# An antibody Fv against a sigma-70 region 4 domain

The binder covers a mostly helical surface, where aromatic and aliphatic side chains cluster around a short loop with charged residues on either side. The target is an RNA polymerase sigma-70 region 4 domain-containing protein from Mycobacteriaceae.

Target sequence: MGRMRVAEAMAGLPEAHRAVLNRAYYLGWTTGKIAEDLGIAEVTVKSRLHDALHRLKLTLAATGCDTAPGT

Starting design and first lead: VH: EVQLVQSGAEVKKPGESLKISCKGSGYTFTYYLVGWVRQMPGKGLEWMGYIFAYDSIIRYSEKFKVQVTISADKSISTAYLQWSSLKASDTAMYYCARYGGGFGDGDRMDVWGQGTLVTVSS VL: DIVMTQTPLSLSVTPGQPASISCRSSQSLLEDNGNNALHWYLQKPGQSPQLLIYEASNRASGVPDRFSGSGSGTDFTLKISRVEAEDVGVYYCMQNKHIPLTFGQGTKVEIK

All structures and outcomes here are inferred by computation, not measured. Numbering is sequential along each chain, and binder residues are marked heavy-chain or light-chain.

## The heavy-chain loops around target Arg23 and Tyr26

How does heavy-chain Tyr54→Phe affect binding? Predicted binding is unchanged. Either ring rests against target Asn22 and Tyr26, so the hydroxyl seems dispensable. Only improvements are carried forward, so the current lead stays.

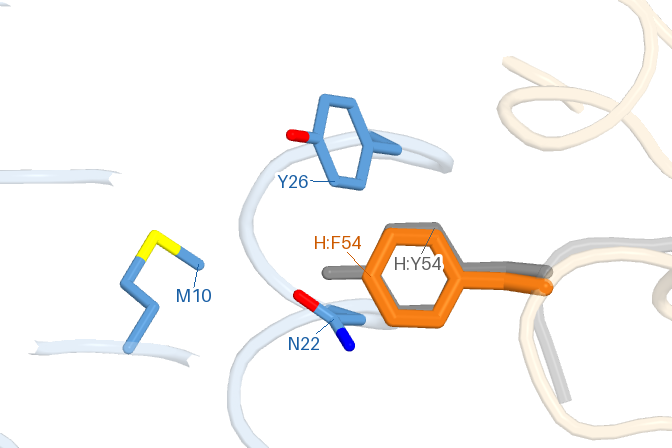
Heavy-chain Tyr54→Phe beside target Asn22 and Tyr26, with the old side chain gray, the new one orange and target residues blue. The close-ups each come from a single predicted structure, whose polar contacts are dashed; the text goes by what most predictions agree on, which may be fewer bonds.

Would heavy-chain Phe103→Tyr with Gly106→Pro be preferred over the current lead? No, neither design is predicted to bind better. The ring at 103 goes from grazing target Tyr26 to lying against Tyr25. Proline loses glycine's backbone hydrogen bond to target Leu27, a loss that may be minor or offset.

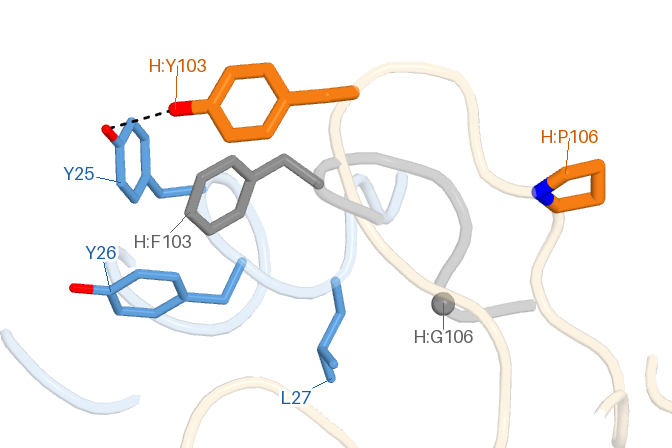
Heavy-chain Phe103→Tyr and Gly106→Pro near target Tyr25, Tyr26 and Leu27.

Would the heavy-chain Asp55→Ser mutant outcompete the current lead? No, it is expected to lose. Aspartate forms a salt bridge with target Arg23, which neutral serine cannot do. That probably explains the loss, though the mutant cannot be placed reliably on the target.

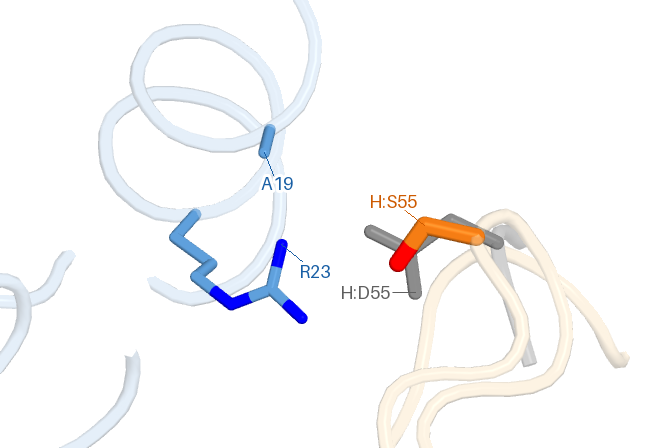
Heavy-chain Asp55→Ser, overlaid on the lead's pose, near target Ala19 and Arg23.

Does heavy-chain Tyr50→Ala with Asp55→Gln make a better binder? No, it is modelled as a poorer one, with an uncertain pose. Alanine removes a side chain that lies against target Trp29 and hydrogen-bonds to Asp37, while glutamine lacks the charge that pairs with target Arg23. Either loss could be responsible.

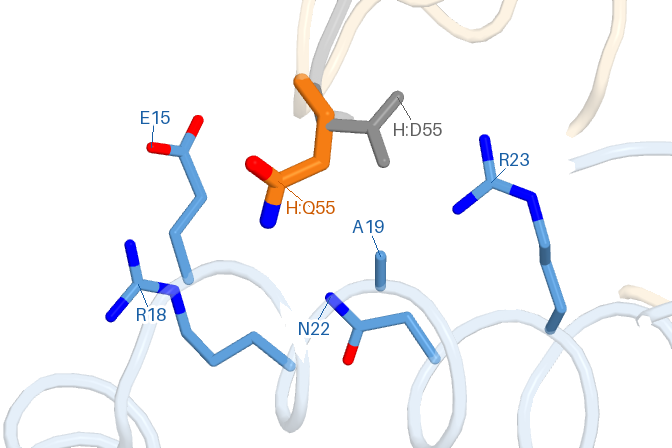
Heavy-chain Asp55→Gln, overlaid on the lead's pose, near target Ala19, Asn22 and Arg23.

With heavy-chain Tyr31→Leu and Asp105→Glu, does the binder hold on any differently? Not really; its predicted hold is the same. Leucine takes over the packing against target Tyr26, suggesting that this contact needs no ring. Both acids at 105 only brush target Leu27, with glutamate also skimming Tyr26.

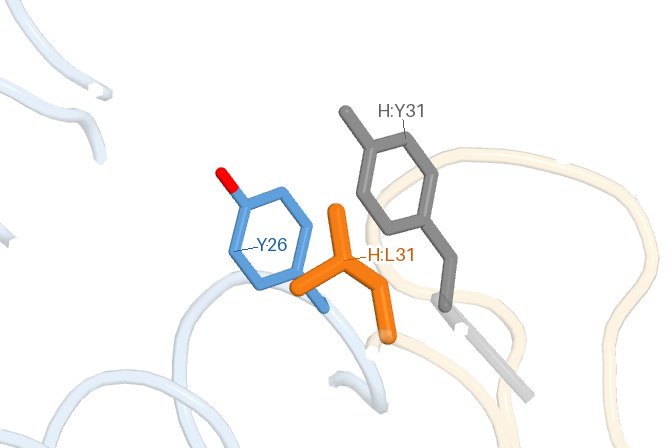
Heavy-chain Tyr31→Leu beside target Tyr26.

What do heavy-chain Tyr31→Thr and Tyr32→Glu do to binding? Computed binding stays level. Threonine still meets target Tyr26, and position 32 remains at the fringe of target Leu27. Heavy-chain Phe103 gains packing against target Tyr25, and the heavy-chain Gly106 backbone gains a hydrogen bond to target Trp29, without net benefit.

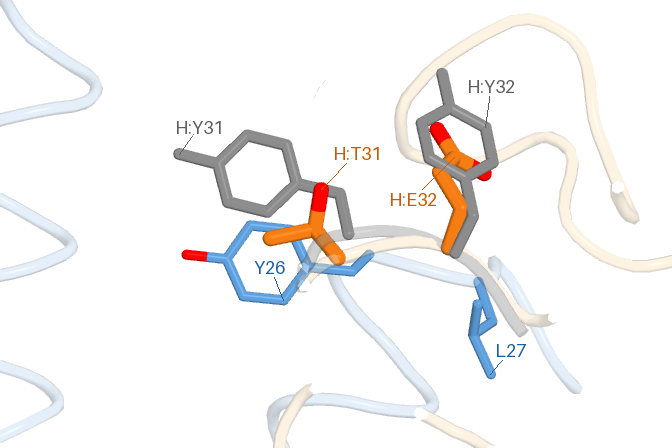
Heavy-chain Tyr31→Thr and Tyr32→Glu near target Tyr26 and Leu27.

## The acidic edge and the hydrophobic centre

Would heavy-chain Tyr31→Val with light-chain His98→Arg be preferred? No, the prediction favors neither mutant nor lead. Valine preserves the packing against target Tyr26. Histidine lies against target Glu36 and hydrogen-bonds to it, whereas arginine hardly reaches it despite its complementary charge.

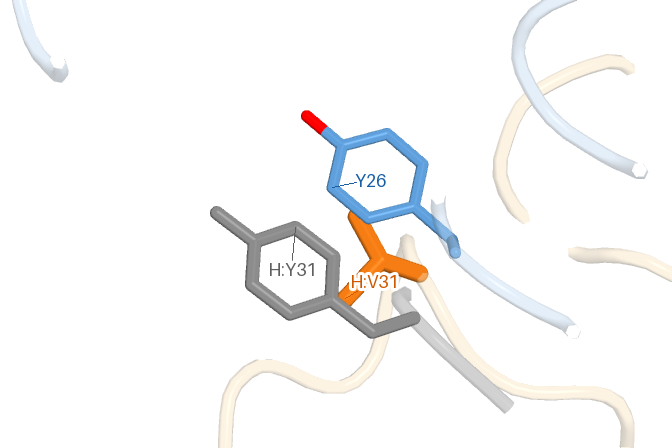
Heavy-chain Tyr31→Val beside target Tyr26.

Would light-chain Ile99→Tyr outcompete the current lead? No, it is predicted to lose. Isoleucine hydrogen-bonds to target Glu36 through its backbone, which tyrosine could also do in principle. The bulky ring may fit poorly, but there is no dependable pose to confirm this.

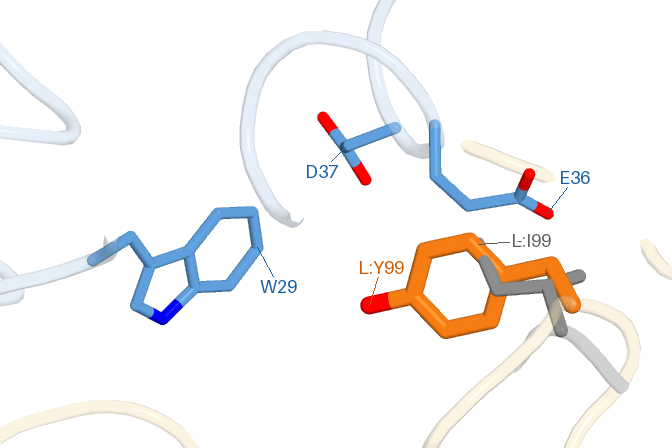
Light-chain Ile99→Tyr near target Trp29, Glu36 and Asp37.

Is the mutant with heavy-chain Phe52→Asp and Gly104→Asn a better binder? No, it is computed to be poorer, and its placement is unresolved. Phenylalanine nestles among target Asn22, Arg23, Tyr26 and Leu27, a partly hydrophobic site that probably suits a small acid badly. Glycine skims target Tyr25 through Gly28, where an added side chain might also interfere.

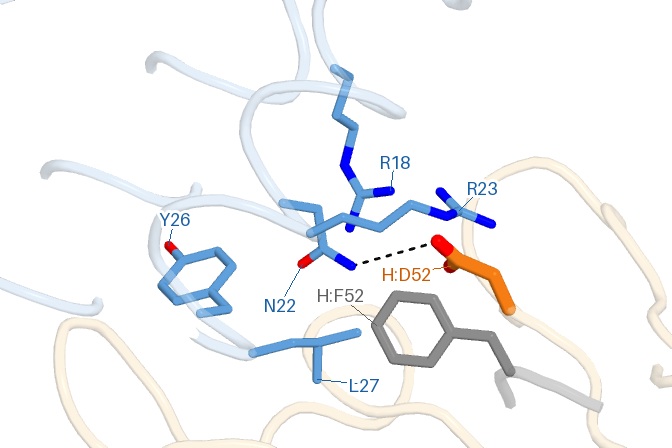
Heavy-chain Phe52→Asp among target Asn22, Arg23, Tyr26 and Leu27.

If we swap in heavy-chain Asp105→Val and light-chain Ile99→Gln, does the hold change? Not appreciably, according to the prediction. Valine loses a marginal contact with target Leu27, while heavy-chain Phe103 settles against target Tyr25. Glutamine trades the backbone hydrogen bond to target Glu36 for a hydrogen bond to Asp37, perhaps an even exchange.

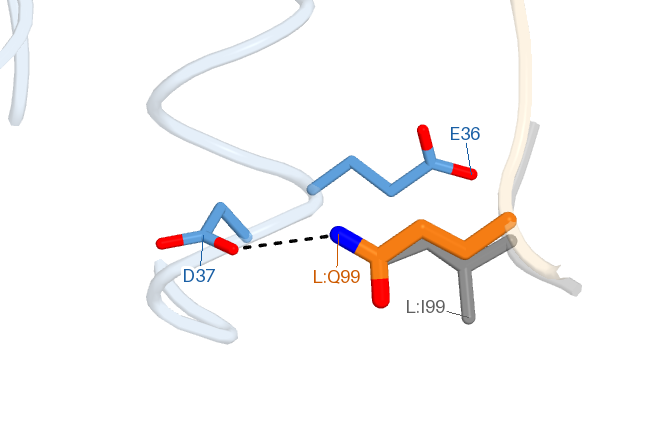
Light-chain Ile99→Gln beside target Glu36 and Asp37.

## Around the target loop and its flanking helices

How does binding respond to heavy-chain Tyr31→Phe with Gly106→Asp? Predicted binding is impaired, and no reliable pose emerges. In the current lead, the tyrosine contacts target Tyr26 and the glycine bonds backbone to backbone with target Leu27. Position 31 tolerates several replacements, making aspartate the likelier cause. Since the proline mutant loses that bond without net cost, the added charge may be the problem.

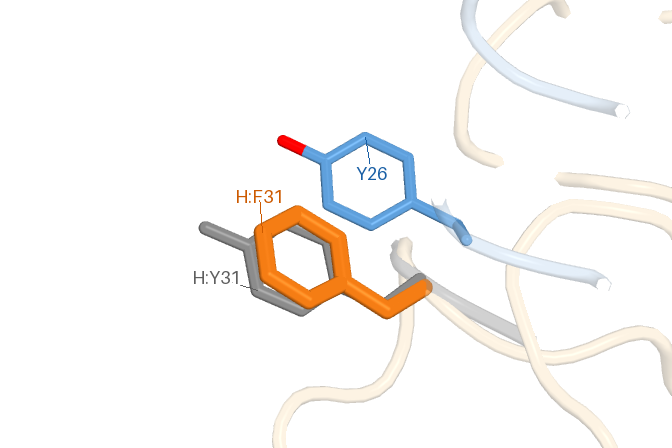
Heavy-chain Tyr31→Phe, overlaid on the lead's pose, beside target Tyr26.

Would heavy-chain Ile57→Thr with Asp107→Asn be preferred over the current lead? Yes, this mutant is predicted to bind better and becomes the lead. Threonine hydrogen-bonds to target Arg23, which isoleucine only grazes. Asparagine keeps the hydrogen bond to target Trp29 but gives up the packing and salt bridge with Lys33.

Nearby, heavy-chain Phe52 stops packing against target Arg23, while heavy-chain Arg59 nears that like charge and loses its packing against target Asp37. Threonine's bond may outweigh these costs, but neither edit is tested alone.

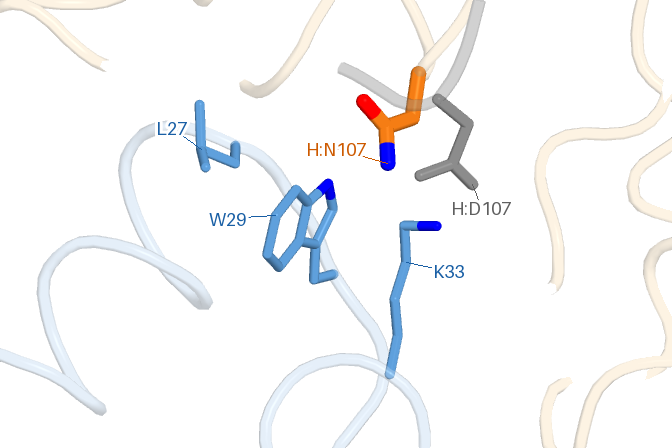
Heavy-chain Asp107→Asn near target Leu27, Trp29 and Lys33.

Would heavy-chain Gly101→Asp with light-chain Lys97→Arg outcompete the current lead? No, it is expected to lose. Glycine scarcely touches target Tyr26, whereas aspartate forms a salt bridge with target Arg3. Both residues at light-chain 97 only brush target Lys33 and Glu36. These contacts do not explain the decline.

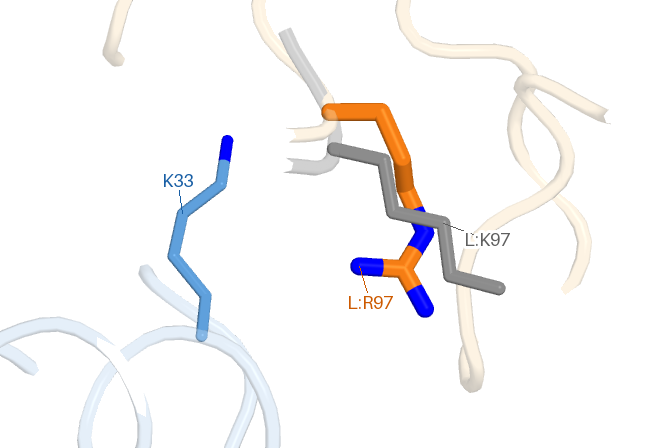
Light-chain Lys97→Arg beside target Lys33.

Does light-chain Leu101→Tyr make a better binder? Yes, it is modelled as far better and becomes the current lead. Leucine makes no consistent target contact, whereas the longer tyrosine hydrogen-bonds to target Lys33. Backbone hydrogen bonds also form from heavy-chain Gly104 and Gly106 to target Tyr26 and Leu27 respectively, and light-chain Asp32 bonds to the backbone of target Gly32. This single edit may therefore help seat loops from both chains.

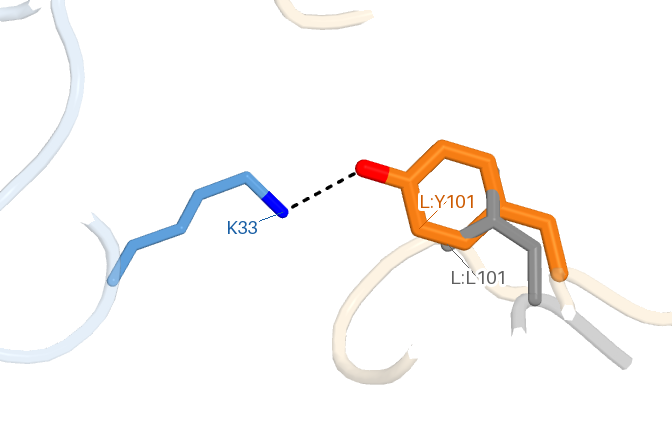
Light-chain Leu101→Tyr beside target Lys33.

## The heavy-chain side chains near target Asn22

With heavy-chain Phe52→Tyr and Phe103→Ile, does the binder hold on differently? Not really; the computed hold is as before. Tyrosine adds hydrogen bonds to target Asn22 and trades packing against Tyr26 for Arg23. Isoleucine covers target Arg3, Tyr25 and Tyr26 just as phenylalanine does. Heavy-chain Tyr50 exchanges packing against target Trp29 for a bond to Asp37, and heavy-chain Gly104 gains a backbone bond to target Tyr25. Extra hydrogen bonds bring no net gain here.

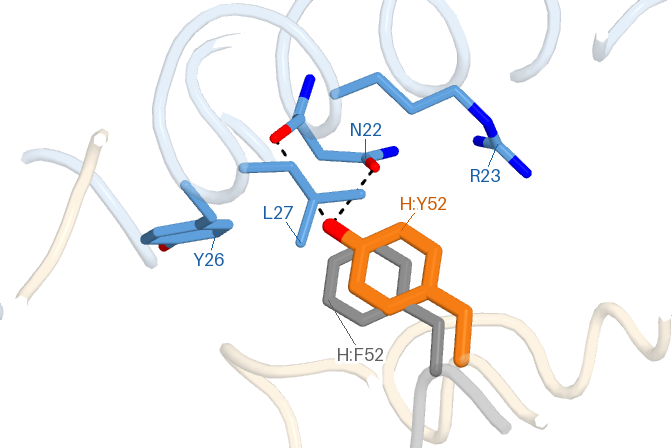
Heavy-chain Phe52→Tyr among target Asn22, Arg23, Tyr26 and Leu27.

What is the effect of heavy-chain Tyr54→Leu with Asn107→Gln? Predicted binding improves, and both edits are kept. Leucine rests against target Asn22 and Tyr26 as tyrosine does. Asparagine by now only skims target Leu27, Gly28 and Trp29, and the longer glutamine also brushes Lys33. Heavy-chain Phe52 loses its packing against target Tyr26. The contacts offer no clear explanation, and neither edit can be credited alone.

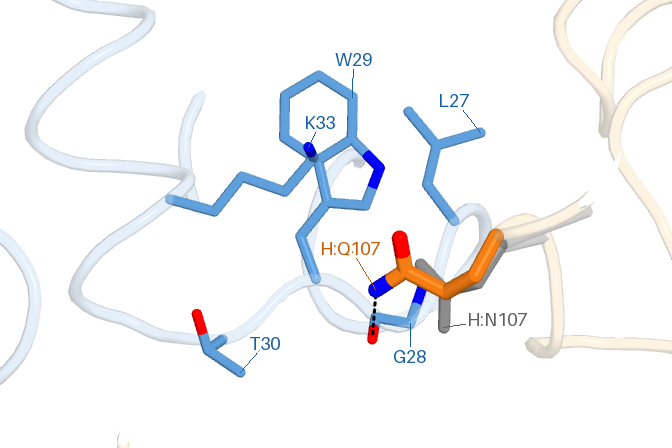
Heavy-chain Asn107→Gln near target Leu27, Gly28, Trp29 and Lys33.

## What this target wants from a binder

The best design overall carries heavy-chain Tyr54→Leu, Ile57→Thr and Asp107→Gln, plus light-chain Leu101→Tyr. Its interface is confidently modelled, and it is predicted to bind far better than the start.

Final sequence: VH: EVQLVQSGAEVKKPGESLKISCKGSGYTFTYYLVGWVRQMPGKGLEWMGYIFALDSTIRYSEKFKVQVTISADKSISTAYLQWSSLKASDTAMYYCARYGGGFGDGQRMDVWGQGTLVTVSS VL: DIVMTQTPLSLSVTPGQPASISCRSSQSLLEDNGNNALHWYLQKPGQSPQLLIYEASNRASGVPDRFSGSGSGTDFTLKISRVEAEDVGVYYCMQNKHIPYTFGQGTKVEIK

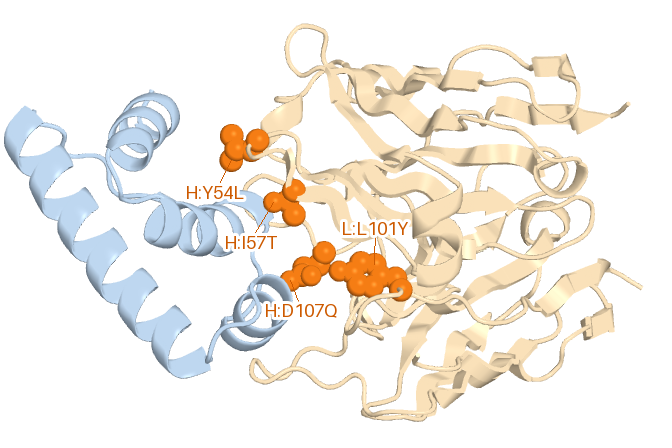
The whole final complex, with the target pale blue, the binder pale orange and side chains that differ from the start as orange spheres.

The predictions most clearly favor tyrosine at light-chain 101, reaching target Lys33, and aspartate at heavy-chain 55, pairing with target Arg23. They also favor threonine at heavy-chain 57, leucine at 54 and a neutral amide at 107, though only as parts of paired edits.

The favored design covers target Tyr25, Tyr26, Leu27 and Trp29 with hydrophobic or aromatic side chains at heavy-chain 31, 33, 50, 52, 54 and 103. Of these, 31, 54 and 103 do not appear to need a ring. Light-chain Asn33, Asn96 and His98 line the adjoining surface at target Thr30, Lys33 and Glu36.

The predictions disfavor removing the charge at heavy-chain 55 or placing tyrosine at light-chain 99. Paired edits argue more tentatively against alanine at heavy-chain 50, asparagine at 104, and aspartate at 52, 101 or 106 of the same chain.